Target, the HTH-type transcriptional regulator Rgg C-terminal domain-containing protein from Lactobacillaceae (possibly a single domain of it): MRGWSFVIAKHNDFYTHILGALDLVISQLKSQPYNLSDNALYTYLIQAFSWTDYEFKFFQLILPALSPAELEPFLAKIERNLAKFGNATPYNQKSCNLICDIIFYFIQHQNYVNASHYLTLLENYDLTENLVYEKLLFTFFTNLKKLLLHQPANTWRRPLSKCIATAKFLDMPNLAEKFEQTILQITN

Starting design, a 66-residue minibinder: MPKKWNVKVFKTKSGLPGLSISSEDNYDPITFDPDGDDIEPSEDFESETNEEALEAFEKAKKKLLA

Here is the predicted structure of the unmutated complex.
Amino acid sequence: MRGWSFVIAKHNDFYTHILGALDLVISQLKSQPYNLSDNALYTYLIQAFSWTDYEFKFFQLILPALSPAELEPFLAKIERNLAKFGNATPYNQKSCNLICDIIFYFIQHQNYVNASHYLTLLENYDLTENLVYEKLLFTFFTNLKKLLLHQPANTWRRPLSKCIATAKFLDMPNLAEKFEQTILQITN
Amino acid sequence: MPKKWNVKVFKTKSGLPGLSISSEDNYDPITFDPDGDDIEPSEDFESETNEEALEAFEKAKKKLLA
């Protein structure tokens, strides 16, 4: 009964939410402004008090399309709802993955205060050895913070180079490029 | 900024369309399954550039509306 009732209720709005998400992603790729008040997914996410896997997946998908002002109303909601899952499997990996996307978002928007805040939140999660991707990102962010704090170069330069080299070694060239571009953004 | 996307439109056991989206810098695809059932692959739309990614998402949107 529990799973079926939940699926039936979401079925009525599900495709409206999918199309809303795709419209946002498409508008972001076109670099075109989009009136979020007309987007059913954005309206739904703003109004939903309790978030489950459903809401988090949609949020993660549309996050790159949100401006800082459009993101701001979600922050307390995101943190409150993430706290409900803690380190519980299977949510631990998904929570860590989302937090990494949020950290990258704030770095991209030069909001290093919030990037650092979400890095601190990530420290509360159990990064077990099977979470290789999230562990690599955590190492990258930790050493990037040292650079942002103007610590001596010998404390962060080699670890950051190792993160890039590790991504290349694992045949993850897009991640390696993302690491390189992030460092360039901060140092230029 | 090149980004390789993979956009999959699939069909659930009940015949409803679903969507799975991933990129090469994120190993875990985001899947929208209306029934929560097993996923059968149907169509993949890969991209190497922002222009190709736009086309892939437009094609996925068209398939979901069909």

The site is helical. On the target, L19, L22, V25, I26 and L29 form a hydrophobic stretch bordered by charged D23 and K30. F14, Y15, I18, F58 and L61 offer more nonpolar surface, while Q93, N97, Y133, N174 and K178 make up a more polar region.

All structures and binding outcomes here are computed predictions, with no experimental measurements behind them. Each variant is made from, and compared with, the best design so far, called the template. Mutations always refer to the binder.

## Variant 1: E24D+L65E

Problem: What follows from E24D+L65E, which shortens a loop acid and puts a charge near the end of the helix?

Solution: Predicted binding is improved, and both mutations enter the template. D24 still lies against target N174, and E65 keeps the leucine's contact with target L19. Binder N26 and D28 gain hydrogen bonds to target D101 and Q93, respectively, while binder Y27 leaves target Y133. The new bonds may explain the gain, but neither mutation can be credited alone.

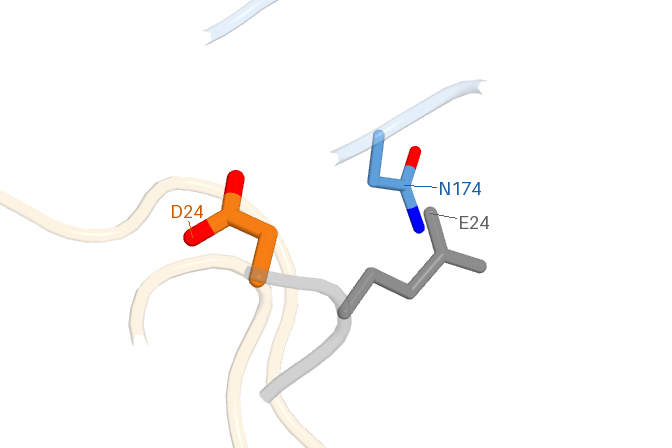
E24D beside target N174, with the old binder laid onto the new pose, the old side chain in gray, the new in orange and the target residue in blue. Only one of the repeated predictions is pictured each time, with dashes for its possible hydrogen bonds; the description keeps to bonds found in a majority of the models.

## Variant 2: F32I

Problem: How does F32I, an exchange of an aromatic ring for a branched side chain on strand 3, affect binding?

Solution: It is expected to reduce affinity. F32 reaches target F14, I18, K57, F58 and L61, whereas isoleucine keeps only F14 and F58. The backbone hydrogen bond from binder P17 to target Y15 also goes. This broad patch seems to need the ring's size as well as its hydrophobicity.

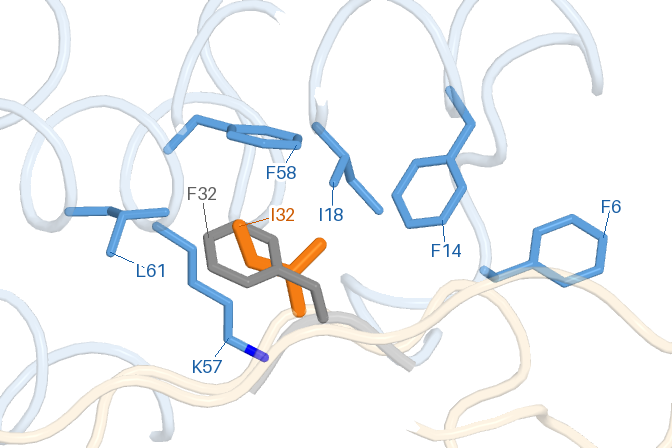
F32I among target F14, I18, K57, F58 and L61.

## Variant 3: L54P+F57K

Problem: What happens when L54P+F57K places proline and lysine in the helix?

Solution: The pair is predicted to be strongly deleterious. In the template, L54 covers target I26, L29 and K30, and F57 covers target L22, V25, I26 and L29. The variant cannot be placed reliably on the target. Proline may disrupt the helix, and lysine would bring charge to a nonpolar surface, but their effects cannot be separated.

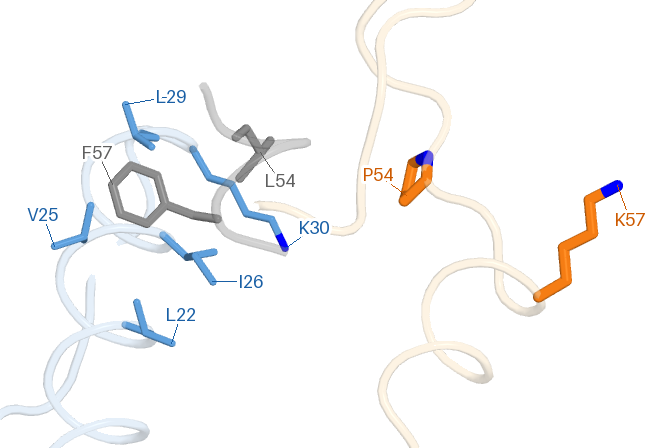
L54P+F57K laid onto the template's pose, near target L22, V25, I26, L29 and K30.

## Variant 4: I21V

Problem: I21V removes one carbon from a strand 2 side chain. What is the effect?

Solution: The mutation is expected to enhance affinity and is carried forward. Valine rests on target L61 just as isoleucine does, and both are β-branched residues suited to strands. The contacts do not explain the gain.

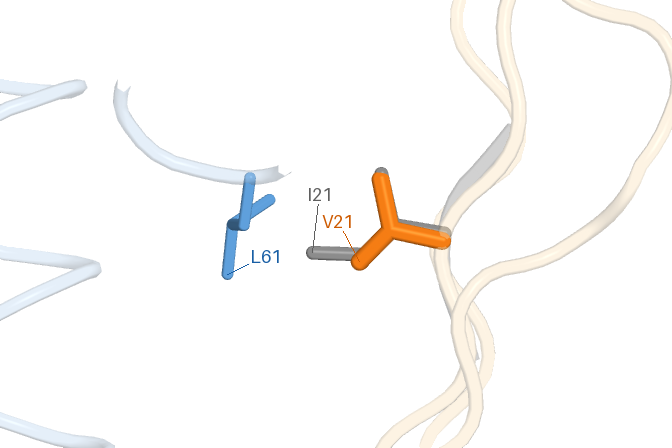
I21V next to target L61.

## Variant 5: Y27R+D33N+F57A

Problem: How does Y27R+D33N+F57A fare, with two mutations in loops and one in the helix?

Solution: Predicted binding is greatly reduced. Of the phenylalanine's partners, A57 retains only target I26, and the binder shifts, bringing its W5 onto target V25, Q28 and L29. R27 merely grazes target Y133, where tyrosine packs, and position 33 is marginal before and after. Losing the F57 ring is a plausible cause, though this variant does not isolate it.

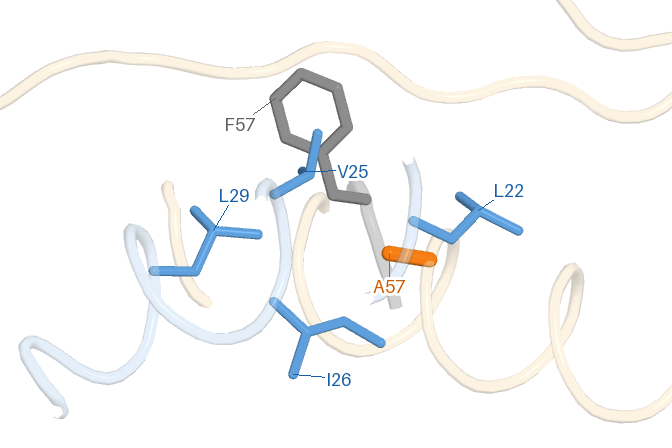
F57A facing target L22, V25, I26 and L29.

## Variant 6: Y27R+F32I

Problem: What comes of Y27R+F32I, which replaces aromatic residues in a loop and on strand 3?

Solution: The combination is predicted to impair binding. In a shifted pose, R27 loses target Y133 and finds no lasting partner, while I32 meets target Y54 and F58 but gives up F14, K57 and L61. F32I is already unfavorable alone, so the arginine's share is uncertain.

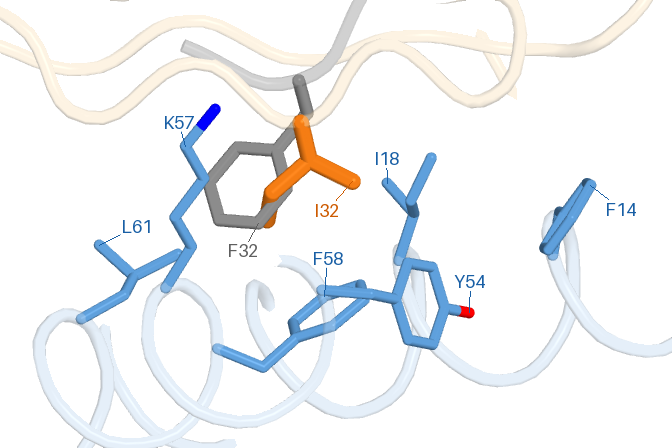
F32I with target F14, I18, Y54, K57, F58 and L61.

## Variant 7: M1Y

Problem: What does M1Y do at the binder's N-terminus?

Solution: It is predicted to destabilize the complex. Methionine lies across target Q28, L29, P64 and A65, but tyrosine holds only P64. A flexible side chain may follow this surface better than a rigid ring. New packing of binder L19 on target I18 and L22 does not make up the difference.

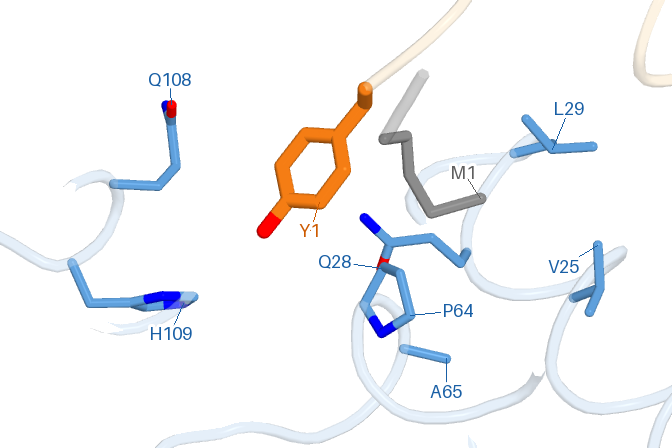
M1Y near target Q28, L29, P64 and A65.

## Variant 8: Y27R+F57A+L64Y

Problem: Y27R+F57A+L64Y removes two rings and adds another late in the helix. What is the net result?

Solution: These mutations are expected to reduce affinity sharply. Y64 settles onto target Y15, I18 and L19, which leucine only brushes, and R27 keeps target Y133. However, A57 again holds only target I26, and as the pose moves, binder P17 and D24 leave target Y15 and N174. The added ring apparently cannot offset these losses.

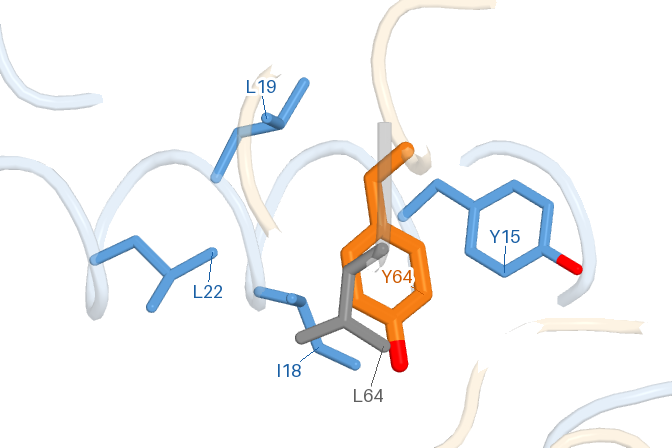
L64Y alongside target Y15, I18, L19 and L22.

## Variant 9: D24Y+D33I+P34F

Problem: How does the complex respond to the more hydrophobic loops of D24Y+D33I+P34F?

Solution: The set is predicted to destabilize it severely. Y24 stays on target N174, I33 remains at the fringe of target F14, and F34 keeps F14 but loses the proline's contact with target Y15. Binder T31 also loses its backbone hydrogen bond to target K57. Removing proline might loosen the loop after strand 3, although any of the mutations could contribute.

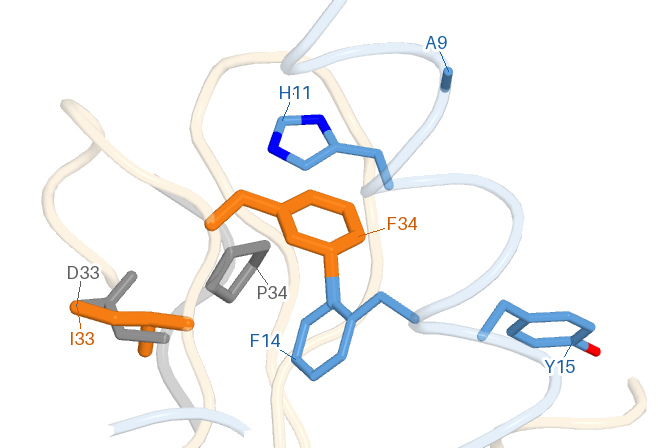
D33I+P34F near target A9, H11, F14 and Y15.

## Variant 10: F57A

Problem: What does the helix mutation F57A do by itself?

Solution: It is predicted to be strongly deleterious. Alanine touches target I26 but cannot reach L22, V25 or L29. The binder shifts, its W5 moving onto target V25, Q28 and L29 while its P17 leaves target Y15. This single mutation could therefore account for the large losses in variants 5 and 8, probably because the ring anchors the helix on the hydrophobic stretch.

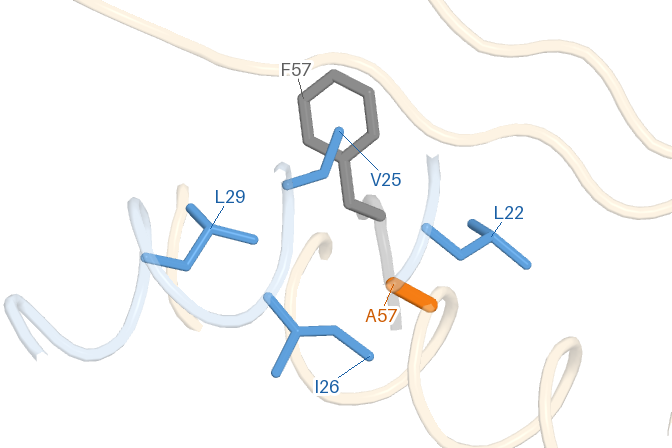
F57A opposite target L22, V25, I26 and L29.

## Variant 11: I30T+A53S

Problem: I30T+A53S introduces hydroxyl groups on strand 3 and the helix. How does binding change?

Solution: Predicted binding is much reduced. I30 spans target K57, Q60 and L61, while threonine keeps only K57. Serine at 53 scarcely meets target L29, on which alanine packs. Both positions may prefer nonpolar side chains, since burying an unpaired hydroxyl is costly, but neither is tested alone.

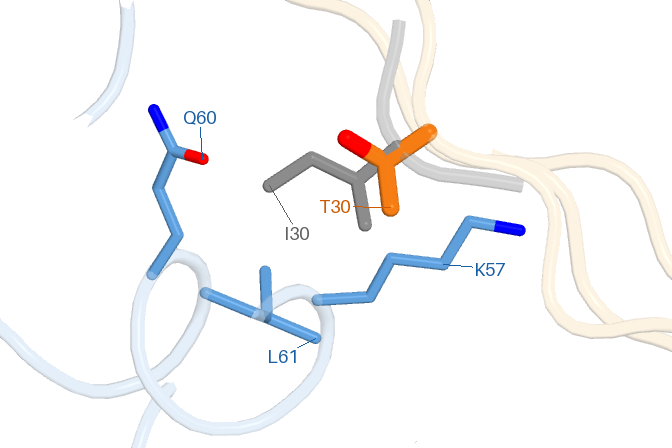
I30T beside target K57, Q60 and L61.

## Variant 12: P2A+N26M+L54I

Problem: Where does P2A+N26M+L54I lead, with two loop mutations and a change of branching in the helix?

Solution: It is predicted to stabilize the complex and becomes the template. The mutated positions actually lose contacts: A2 leaves target P64, M26 gives up hydrogen bonds to target N97 and D101, and I54 keeps target L29 and K30 but not I26. Elsewhere, binder L19 gains target I18 and L22, and binder N50 hydrogen-bonds to the backbone of target L29. These gains may outweigh the losses, though which mutation is responsible is unknown.

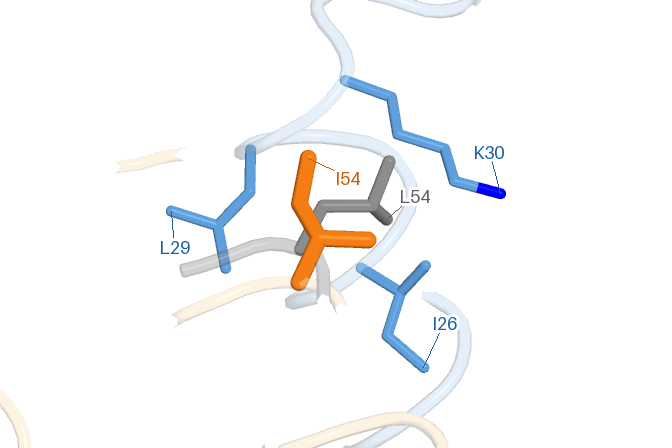
L54I with target I26, L29 and K30.

## Variant 13: I54L+F57A+A66S

Problem: What results from I54L+F57A+A66S, which restores the helix's leucine, trims position 57 and alters the C-terminus?

Solution: The trio is predicted to impair binding greatly. L54 regains target I26, but A57 loses target L22, V25 and L29, and binder N50 loses its hydrogen bond. Position 66 has no stable contact either way. Given variant 10, F57A is the likeliest cause.

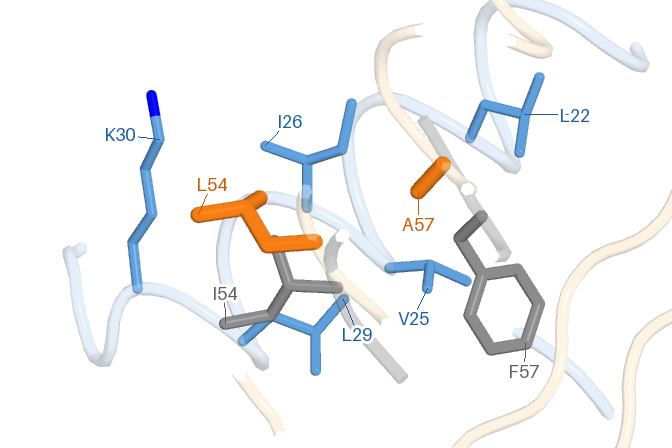
I54L+F57A facing target L22, V25, I26, L29 and K30.

## Variant 14: W5L+F32I

Problem: How does W5L+F32I fare, with aliphatic residues replacing rings on strands 1 and 3?

Solution: It is expected to reduce affinity markedly. I32 again sits on target Y54 and F58, abandoning F14, K57 and L61, and binder P17 loses its hydrogen bond to target Y15. Neither residue at position 5 steadily touches the target. The drop exceeds that of F32I alone on an earlier template, so W5 may support the binder's own fold.

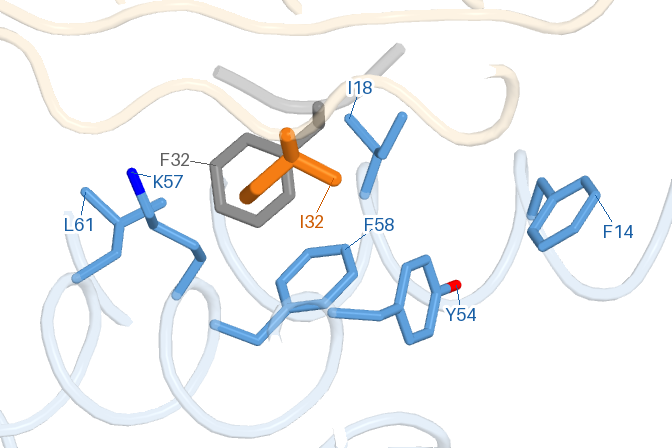
F32I amid target F14, I18, Y54, K57, F58 and L61.

## Variant 15: F57A

Problem: What is the effect of F57A now that the template carries P2A+N26M+L54I?

Solution: Once more, predicted binding is greatly reduced. Alanine retains only target I26, and the bond between binder N50 and the target L29 backbone disappears. Binder W5 moves onto L29 but appears to be a poor substitute. The dependence on F57 holds in both templates.

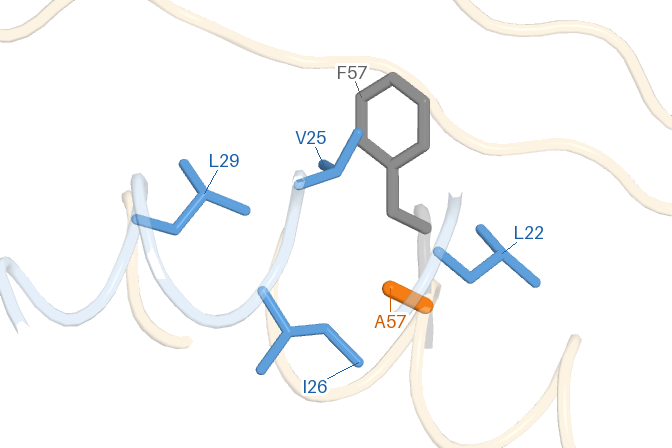
F57A near target L22, V25, I26 and L29.

## Variant 16: A53F+A60E+E65N

Problem: A53F+A60E+E65N enlarges two helix alanines and neutralizes an acid. What follows?

Solution: The combination is predicted to be highly deleterious. In the template, A53 and A60 lightly touch target L29 and L22, respectively, and E65 rests on target L19. No dependable pose emerges for the variant, so its contacts are unknown. Phenylalanine might crowd the interface, or glutamate might press a charge against a nonpolar surface.

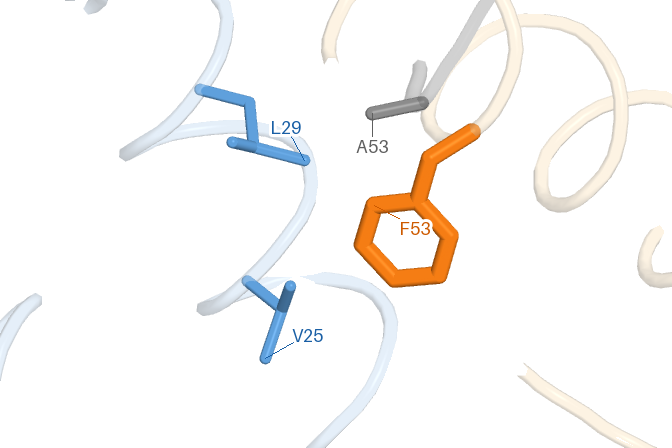
A53F laid onto the template's pose, beside target V25 and L29.

## The resulting design

The best design is variant 12, which carries P2A+I21V+E24D+N26M+L54I+L65E and is predicted to bind far better than the starting design.

Its sequence: MAKKWNVKVFKTKSGLPGLSVSSDDMYDPITFDPDGDDIEPSEDFESETNEEAIEAFEKAKKKLEA

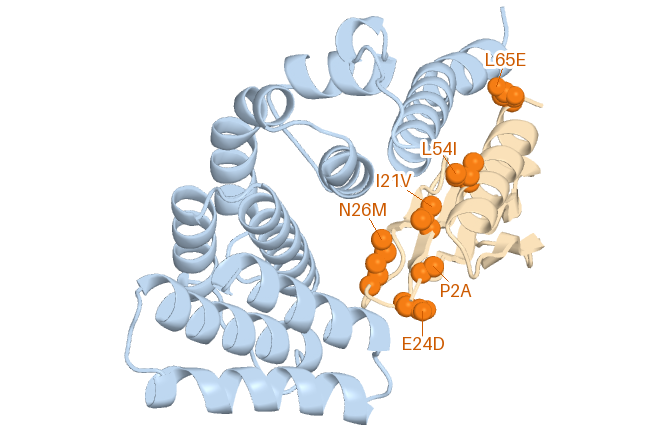
The whole final complex, with the target in pale blue, the binder in pale orange and side chains that differ from the start as orange spheres.

## What the target wants

The predictions favor two aromatic anchors on the binder: F57 across target L22, V25, I26 and L29, and F32 against target F14, K57, F58 and L61. Single mutations support both. Around them, the favored design has compact nonpolar side chains, with V21 and I30 on target L61, I54 on target L29 and P34 on target F14.

Polar contacts surround this core, although their individual value is untested. Binder P17 and T31 make backbone hydrogen bonds to target Y15 and K57, and binder D24 bonds to target N174. Binder D25, E58 and K61 form salt bridges with target K178, K30 and D23, respectively.

The predictions argue against shrinking either anchor or placing tyrosine at position 1. More tentatively, since the evidence comes from combined mutations, they disfavor proline in the helix, polar groups at 30, 53 and 60, and added bulk at 34 or 53.